The surface covered by the binder was a mostly helical face of the Inhibitor of MCP methylation CheC-like protein from Planctomycetia, where acidic side chains lay among methionines and leucines, bordered by loops.

Target sequence: MISTEDILTITENVFTTMIDSPVELDNDESDLAAHAPITGCVQIAGEWSGAVLVQTTGDFATQAASKMLMLDQAEVCIEDRQDTMAEIANMIGGNIKSLVPGPSTLSLPTVTTGEDFDIRIFGTTVENSVAMTANGQQLKVIVCRGCE

Starting design, a 79-residue minibinder: PISPERAFPILRLIARAQNDPARARRYAAQRPEIFTEEVVDAVLSIPSDELLRILYSVPDDLPTEERIERSLDAILEAR

Folding the sequences together gives this model.
Amino acid sequence: MISTEDILTITENVFTTMIDSPVELDNDESDLAAHAPITGCVQIAGEWSGAVLVQTTGDFATQAASKMLMLDQAEVCIEDRQDTMAEIANMIGGNIKSLVPGPSTLSLPTVTTGEDFDIRIFGTTVENSVAMTANGQQLKVIVCRGCE
Amino acid sequence: PISPERAFPILRLIARAQNDPARARRYAAQRPEIFTEEVVDAVLSIPSDELLRILYSVPDDLPTEERIERSLDAILEAR
């Protein structure tokens, strides 16, 4: 089982390394939904199968893109945000993959916005969902396990 | 200065911008000593699925510099 501490540690490492952003635990899941979240997703296939979803606000995605790509926030376009969220999901998902048993592969990341993030309900169950904040913005990492 | 650990994620971002050469070149300009014109031109010429497979299949447990070197070698070879 992937623990809350594992998810927090992985997320902290990625955010500190890539965007110089500290991360803290938070329990306010309702605020993220109200902000039309952007979700990055990767799938793990192998002995352990599942998915990792990283959800955050559009404002945070702009901030992250600005820092990762060295752009002024006013210059960040939609594609910059989507690409940045994909890479964040890939980095967090790749580190989670290293904790699961047996050989496995990581899918290419996908990014969705607001209205269609129910991928987790098709043949998976939520194993852990960790709400966090980064620079005052809501962030959630969701680990889904394939059935059985 | 940009650390080596940030270079590999930036290479993936250059690849994702493959169909927007201006964006790809803007991303590459952050580290022109790594993302040379030859590398960028190769990225722009490789089929999208092959490029993404190269960049997203590098083992996670390797040092960042080795992951970059393997990826650049594979990109130039696939050109």

All structures and binding outcomes here were computed, and none was checked by experiment. The starting design served as the first lead.

The first edit was Y27Q, in binder helix 2, where Tyr27 lay against target Leu69 and hydrogen-bonded to Asp80. Predicted engagement of the target waned sharply. The variant could not be placed reliably, suggesting that glutamine was a poor substitute for the ring's bulk and reach.

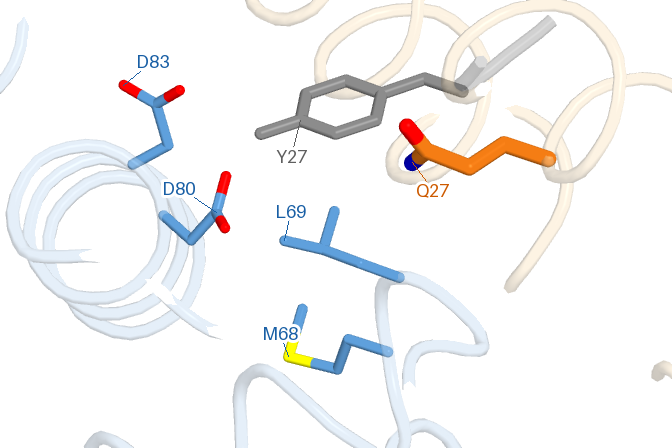
Y27Q near target Met68, Leu69, Asp80 and Asp83, with the old side chain gray, the new one orange and target residues blue. These views use one predicted model apiece and draw its polar contacts as dashes; the text goes by what most predictions agree on, which may be fewer bonds.

R12M+Y56F changed helices 1 and 4. Binder Arg12 had formed a salt bridge with target Glu87, while Tyr56 rested on target Asn90, Leu108 and Pro109. In the model, this looked like a step backward. Met12 still touched Glu87 but could not pair with its charge, and Phe56 kept only Leu108. Either loss could have been responsible.

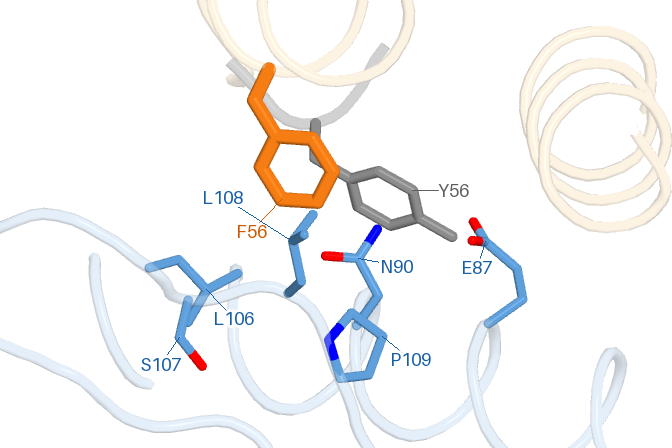
Y56F with target Glu87, Asn90 and Leu106 through Pro109.

R23Y replaced a helix 2 arginine that touched target Glu79 and made salt bridges to Asp80 and Asp83. Predicted binding was far down against the current lead. No dependable complex emerged, plausibly because a neutral ring could not offset the clustered negative charges.

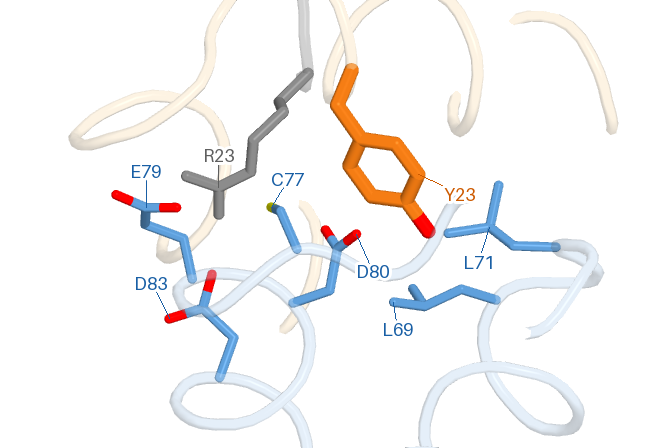
R23Y, laid onto the earlier design's pose, near target Glu79, Asp80 and Asp83.

D60E lengthened a binder loop residue that only grazed target Gly94. After this edit, computed affinity held about level. Glu60 found no lasting partner, so the extra methylene apparently added little, and the edit was not kept.

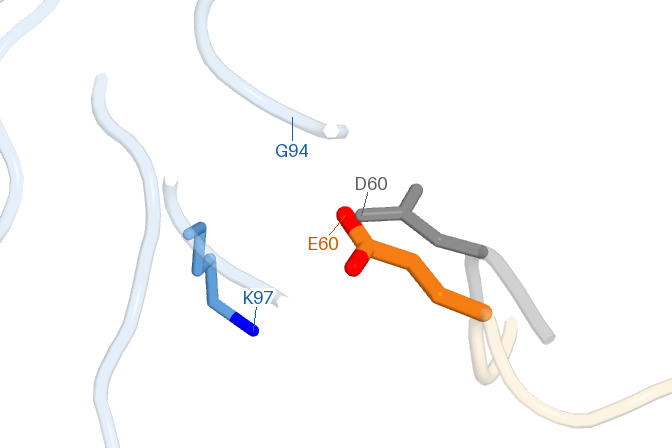
D60E beside target Gly94 and Lys97.

R16K+R23K exchanged two binder arginines for lysines. Arg16, in helix 1, had touched target Ala86 and paired with Asp83; Arg23 had paired with both Asp80 and Asp83. With these edits, the binder was expected to bind far less avidly. Lys16 retained the Asp83 salt bridge, but Lys23 merely brushed target Glu79 and Asp80. Charge alone seemed insufficient, perhaps because lysine is shorter and lacks arginine's broad hydrogen-bonding group, though the two edits were not separated.

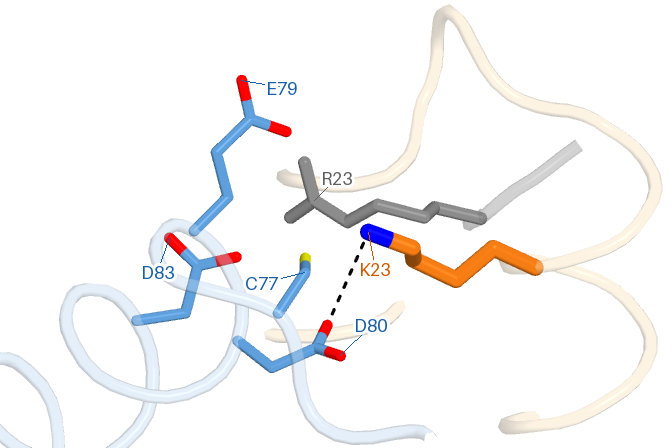
R23K with target Cys77, Glu79, Asp80 and Asp83.

R31F altered a binder loop arginine that had no consistent partner on the target. The variant showed better predicted binding and became the current lead. Phe31 settled against target Met70, and this aromatic contact with a nonpolar side chain probably outweighed the losses: binder Arg6 gave up its hydrogen bond to the target Met18 backbone, and binder Gln30 its hydrogen bond and packing with Leu69.

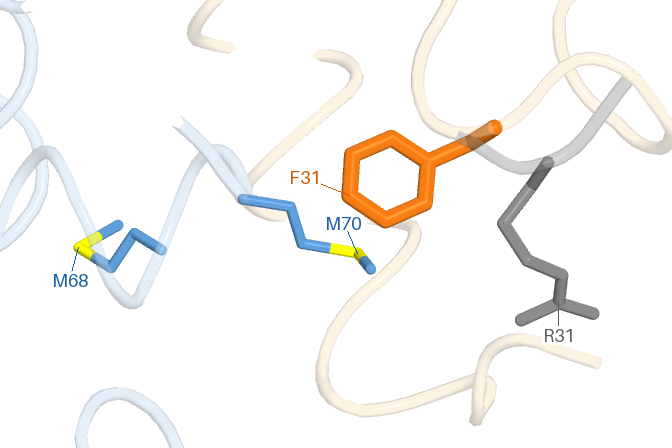
R31F beside target Met68 and Met70.

Y27K came next, in a lead where binder Tyr27 touched target Leu69 and hydrogen-bonded to Asp80 and Asp83. Modelled engagement fell steeply. Lys27 kept Leu69 and formed a salt bridge with Asp80, but other contacts shifted. Binder Arg23 gained a bridge to Asp80 as Arg26 lost its own, and binder Leu13 and Leu52 lost target Glu87 and Leu108, respectively. A small charged tip apparently could not replace a broad side chain serving both aspartates.

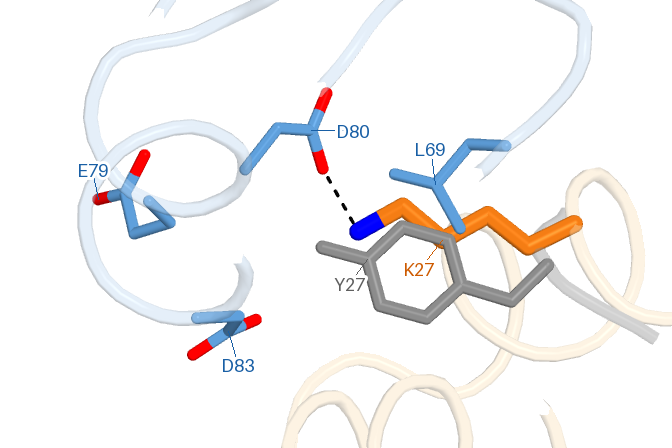
Y27K with target Leu69, Glu79, Asp80 and Asp83.

R16K+Y27F changed the binder arginine paired with target Asp83 and removed the hydroxyl bonded to Asp80 and Asp83. The prediction looked like a large step backward. No trustworthy arrangement was found for the complex. Weaker hydrogen bonding around the aspartates was a plausible cause, but neither edit could be blamed alone.

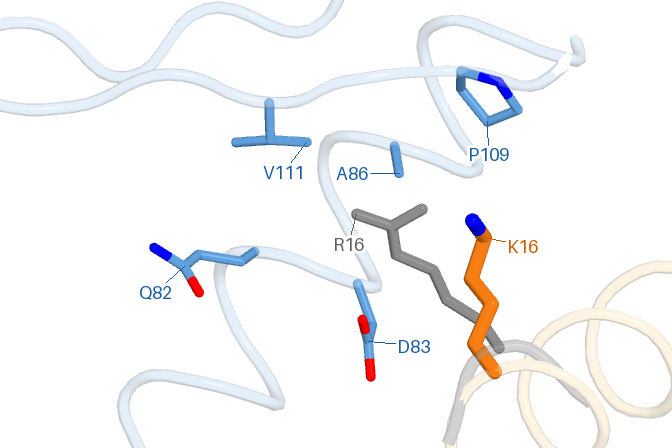
R16K near target Gln82, Asp83, Ala86 and Pro109.

R16H changed only binder Arg16, with its salt bridge to target Asp83 and contact with Ala86. Computed binding was far down against the current lead. The binder sat differently, with His16 touching target Leu69 and Leu71 and hydrogen-bonding to the Leu69 backbone. Short and mostly neutral, histidine probably could not maintain the link to Asp83.

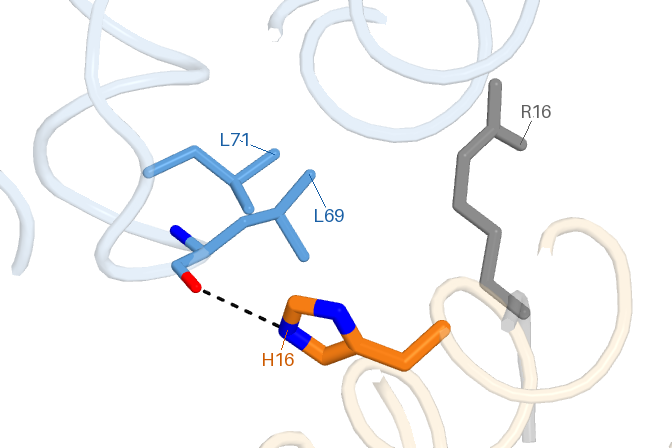
R16H near target Leu69 and Leu71, with the old binder laid onto the new pose.

Q30G removed a binder loop side chain that by now only skimmed target Leu69, Met70 and Leu71. As a result, predicted affinity increased, and this design became the current lead. Gly30 itself scarcely reached Met70, but binder Phe31 gained contact with Leu69, and Tyr27 packed against target Asp83. Glycine may have given its neighbours the room or flexibility to settle closer.

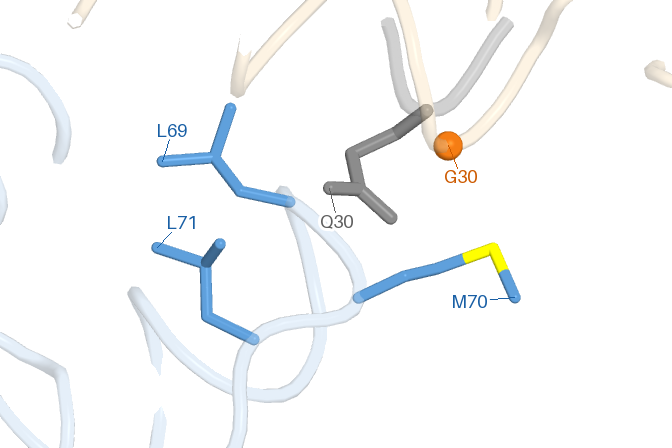
Q30G beside target Leu69, Met70 and Leu71.

I10F+L52I altered two nonpolar binder residues: Ile10 in helix 1, against target Met18, and Leu52 in helix 4, against Leu108. With both edits, the binder was predicted to bind much as before. Phe10 moved to target Leu69 and Ile52 kept Leu108. Binder Ile2 and Glu5 picked up target Met70 and Thr17, while Phe31 lost Leu69 and Met70. Gains and losses seemed to cancel, and the pair was dropped.

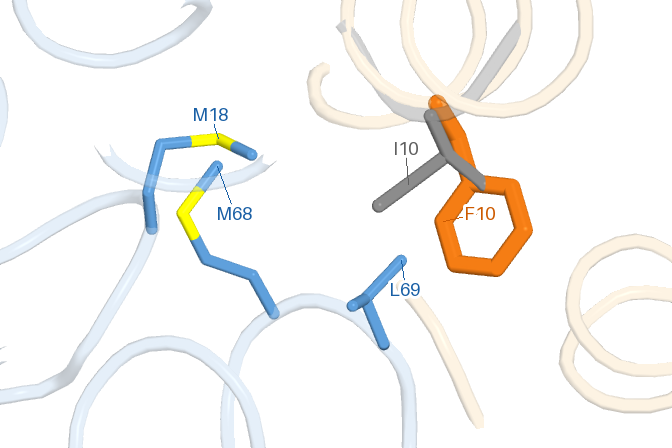
I10F with target Met18, Met68 and Leu69.

D60S removed the charge from a binder loop residue that had no persistent target contact in this lead. The variant showed poorer predicted binding. Ser60 was equally detached, so the contacts did not explain the decline.

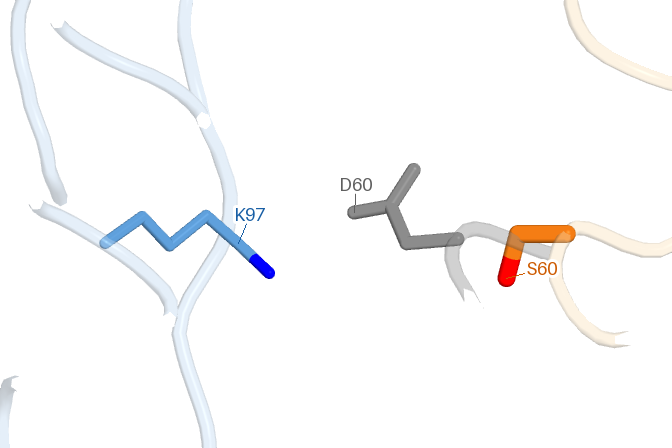
D60S near target Lys97.

Y27R+L52N replaced binder Tyr27, which touched target Leu69 and hydrogen-bonded to Asp80 and Asp83, and binder Leu52, which rested on Leu108. Predicted engagement intensified, making this the current lead. Arg27 kept Leu69, formed salt bridges with both aspartates and hydrogen-bonded to the target Glu79 backbone; Asn52 still met Leu108. Among other shifts, binder Arg16 gained a hydrogen bond to the target Pro109 backbone and Arg23 lost its Asp83 bridge. Arginine's long side chain and flat, charged end may have spanned the acids as lysine and glutamine could not, although its effect was not isolated from L52N.

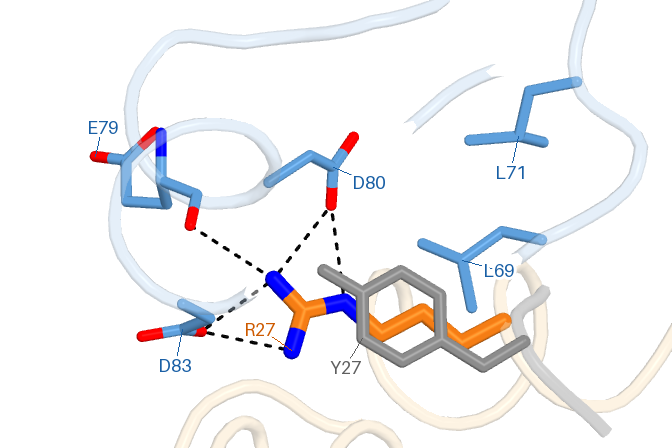
Y27R with target Leu69, Leu71, Glu79, Asp80 and Asp83.

F8A trimmed a ring in binder helix 1 that made no regular contact with the target. In the model, it looked like a wash and was not kept. Ala8 also stayed clear, consistent with a position outside the interface.

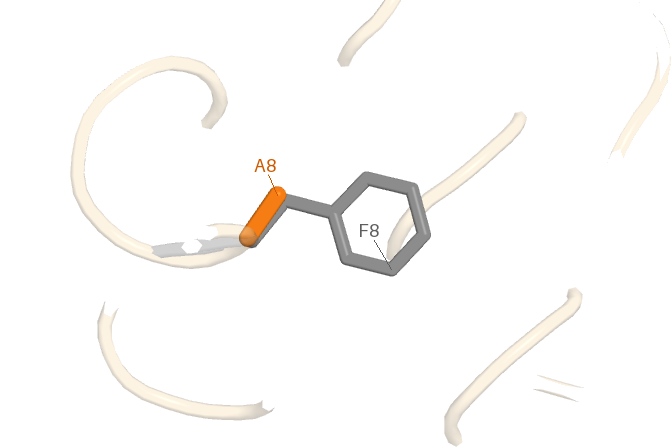
F8A, with no target residue close enough to be drawn.

D60S was then tried in the updated lead, where binder Asp60 lightly brushed target Lys97. Predicted binding was flat, and the lead stood. Ser60 again had no stable partner. Set beside the earlier decline, this suggested that any effect depended on the rest of the design.

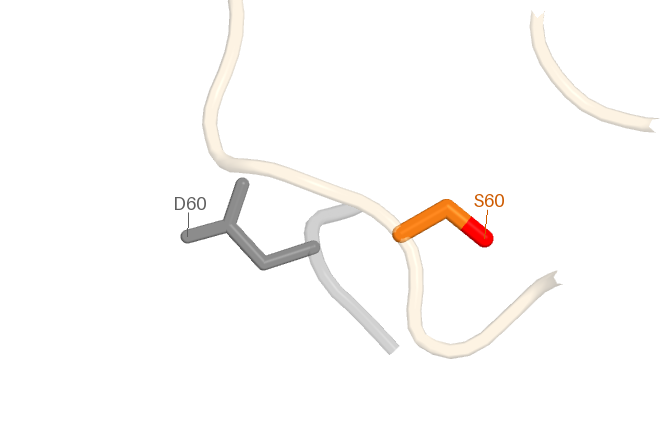
D60S, with the old binder laid onto the new pose and no target residue near enough to draw.

R12Q neutralized the helix 1 arginine paired with target Glu87. As a result, computed affinity decreased. Gln12 touched Glu87 without a salt bridge, and binder Arg16 switched its bridge from Asp83 to Glu87, losing its bond to target Pro109. Binder Asn52 also lost Leu108. Arg12 may therefore have both satisfied Glu87 and left Arg16 free for Asp83.

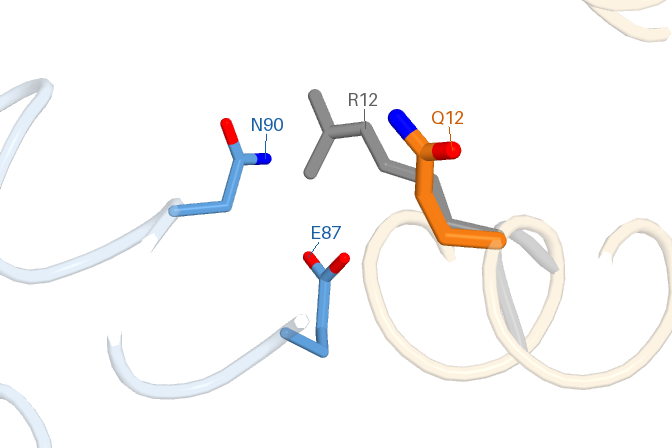
R12Q beside target Glu87 and Asn90.

The best design overall carried Y27R+Q30G+R31F+L52N. It was predicted to bind far better than the start, with a confidently modelled interface.

Final sequence: PISPERAFPILRLIARAQNDPARARRRAAGFPEIFTEEVVDAVLSIPSDELNRILYSVPDDLPTEERIERSLDAILEAR

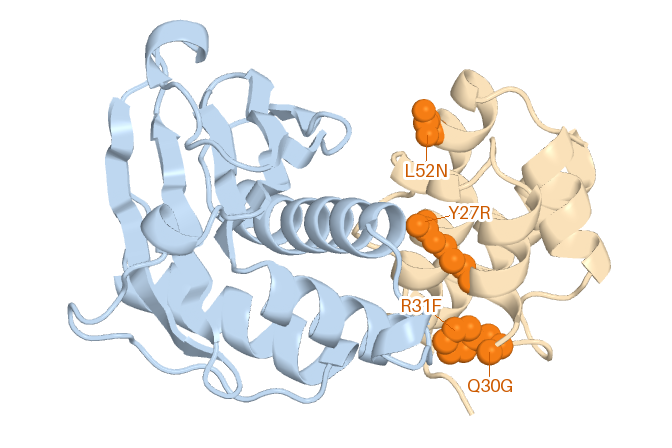
The whole final complex, with the target pale blue, the binder pale orange and side chains that differ from the start as orange spheres.

The predictions favored arginines facing the target's acidic patch: binder Arg12 at Glu87, Arg16 at Asp83, Arg23 at Glu79, and Arg27 across Asp80 and Asp83. Position 27 seemed to need a long side chain with a flat group, able to touch Leu69 and reach both aspartates. Tyrosine served, and arginine did better when accompanied by L52N.

Around those charges, the models favored nonpolar cover: binder Pro9 on target Met18 and Met91, Leu13 on Leu69, and the Phe31 ring on Leu69 and Met70, with glycine beside it at position 30. Binder Tyr56 covered target Asn90, Leu108 and Pro109, while position 52 reached Leu108 as leucine, isoleucine or asparagine.

The predictions argued against neutral replacements at binder positions 12, 16 and 23, against glutamine or lysine at 27, and against assuming that lysine could stand in for arginine. Edits at the peripheral positions 8 and 60 brought no predicted gain.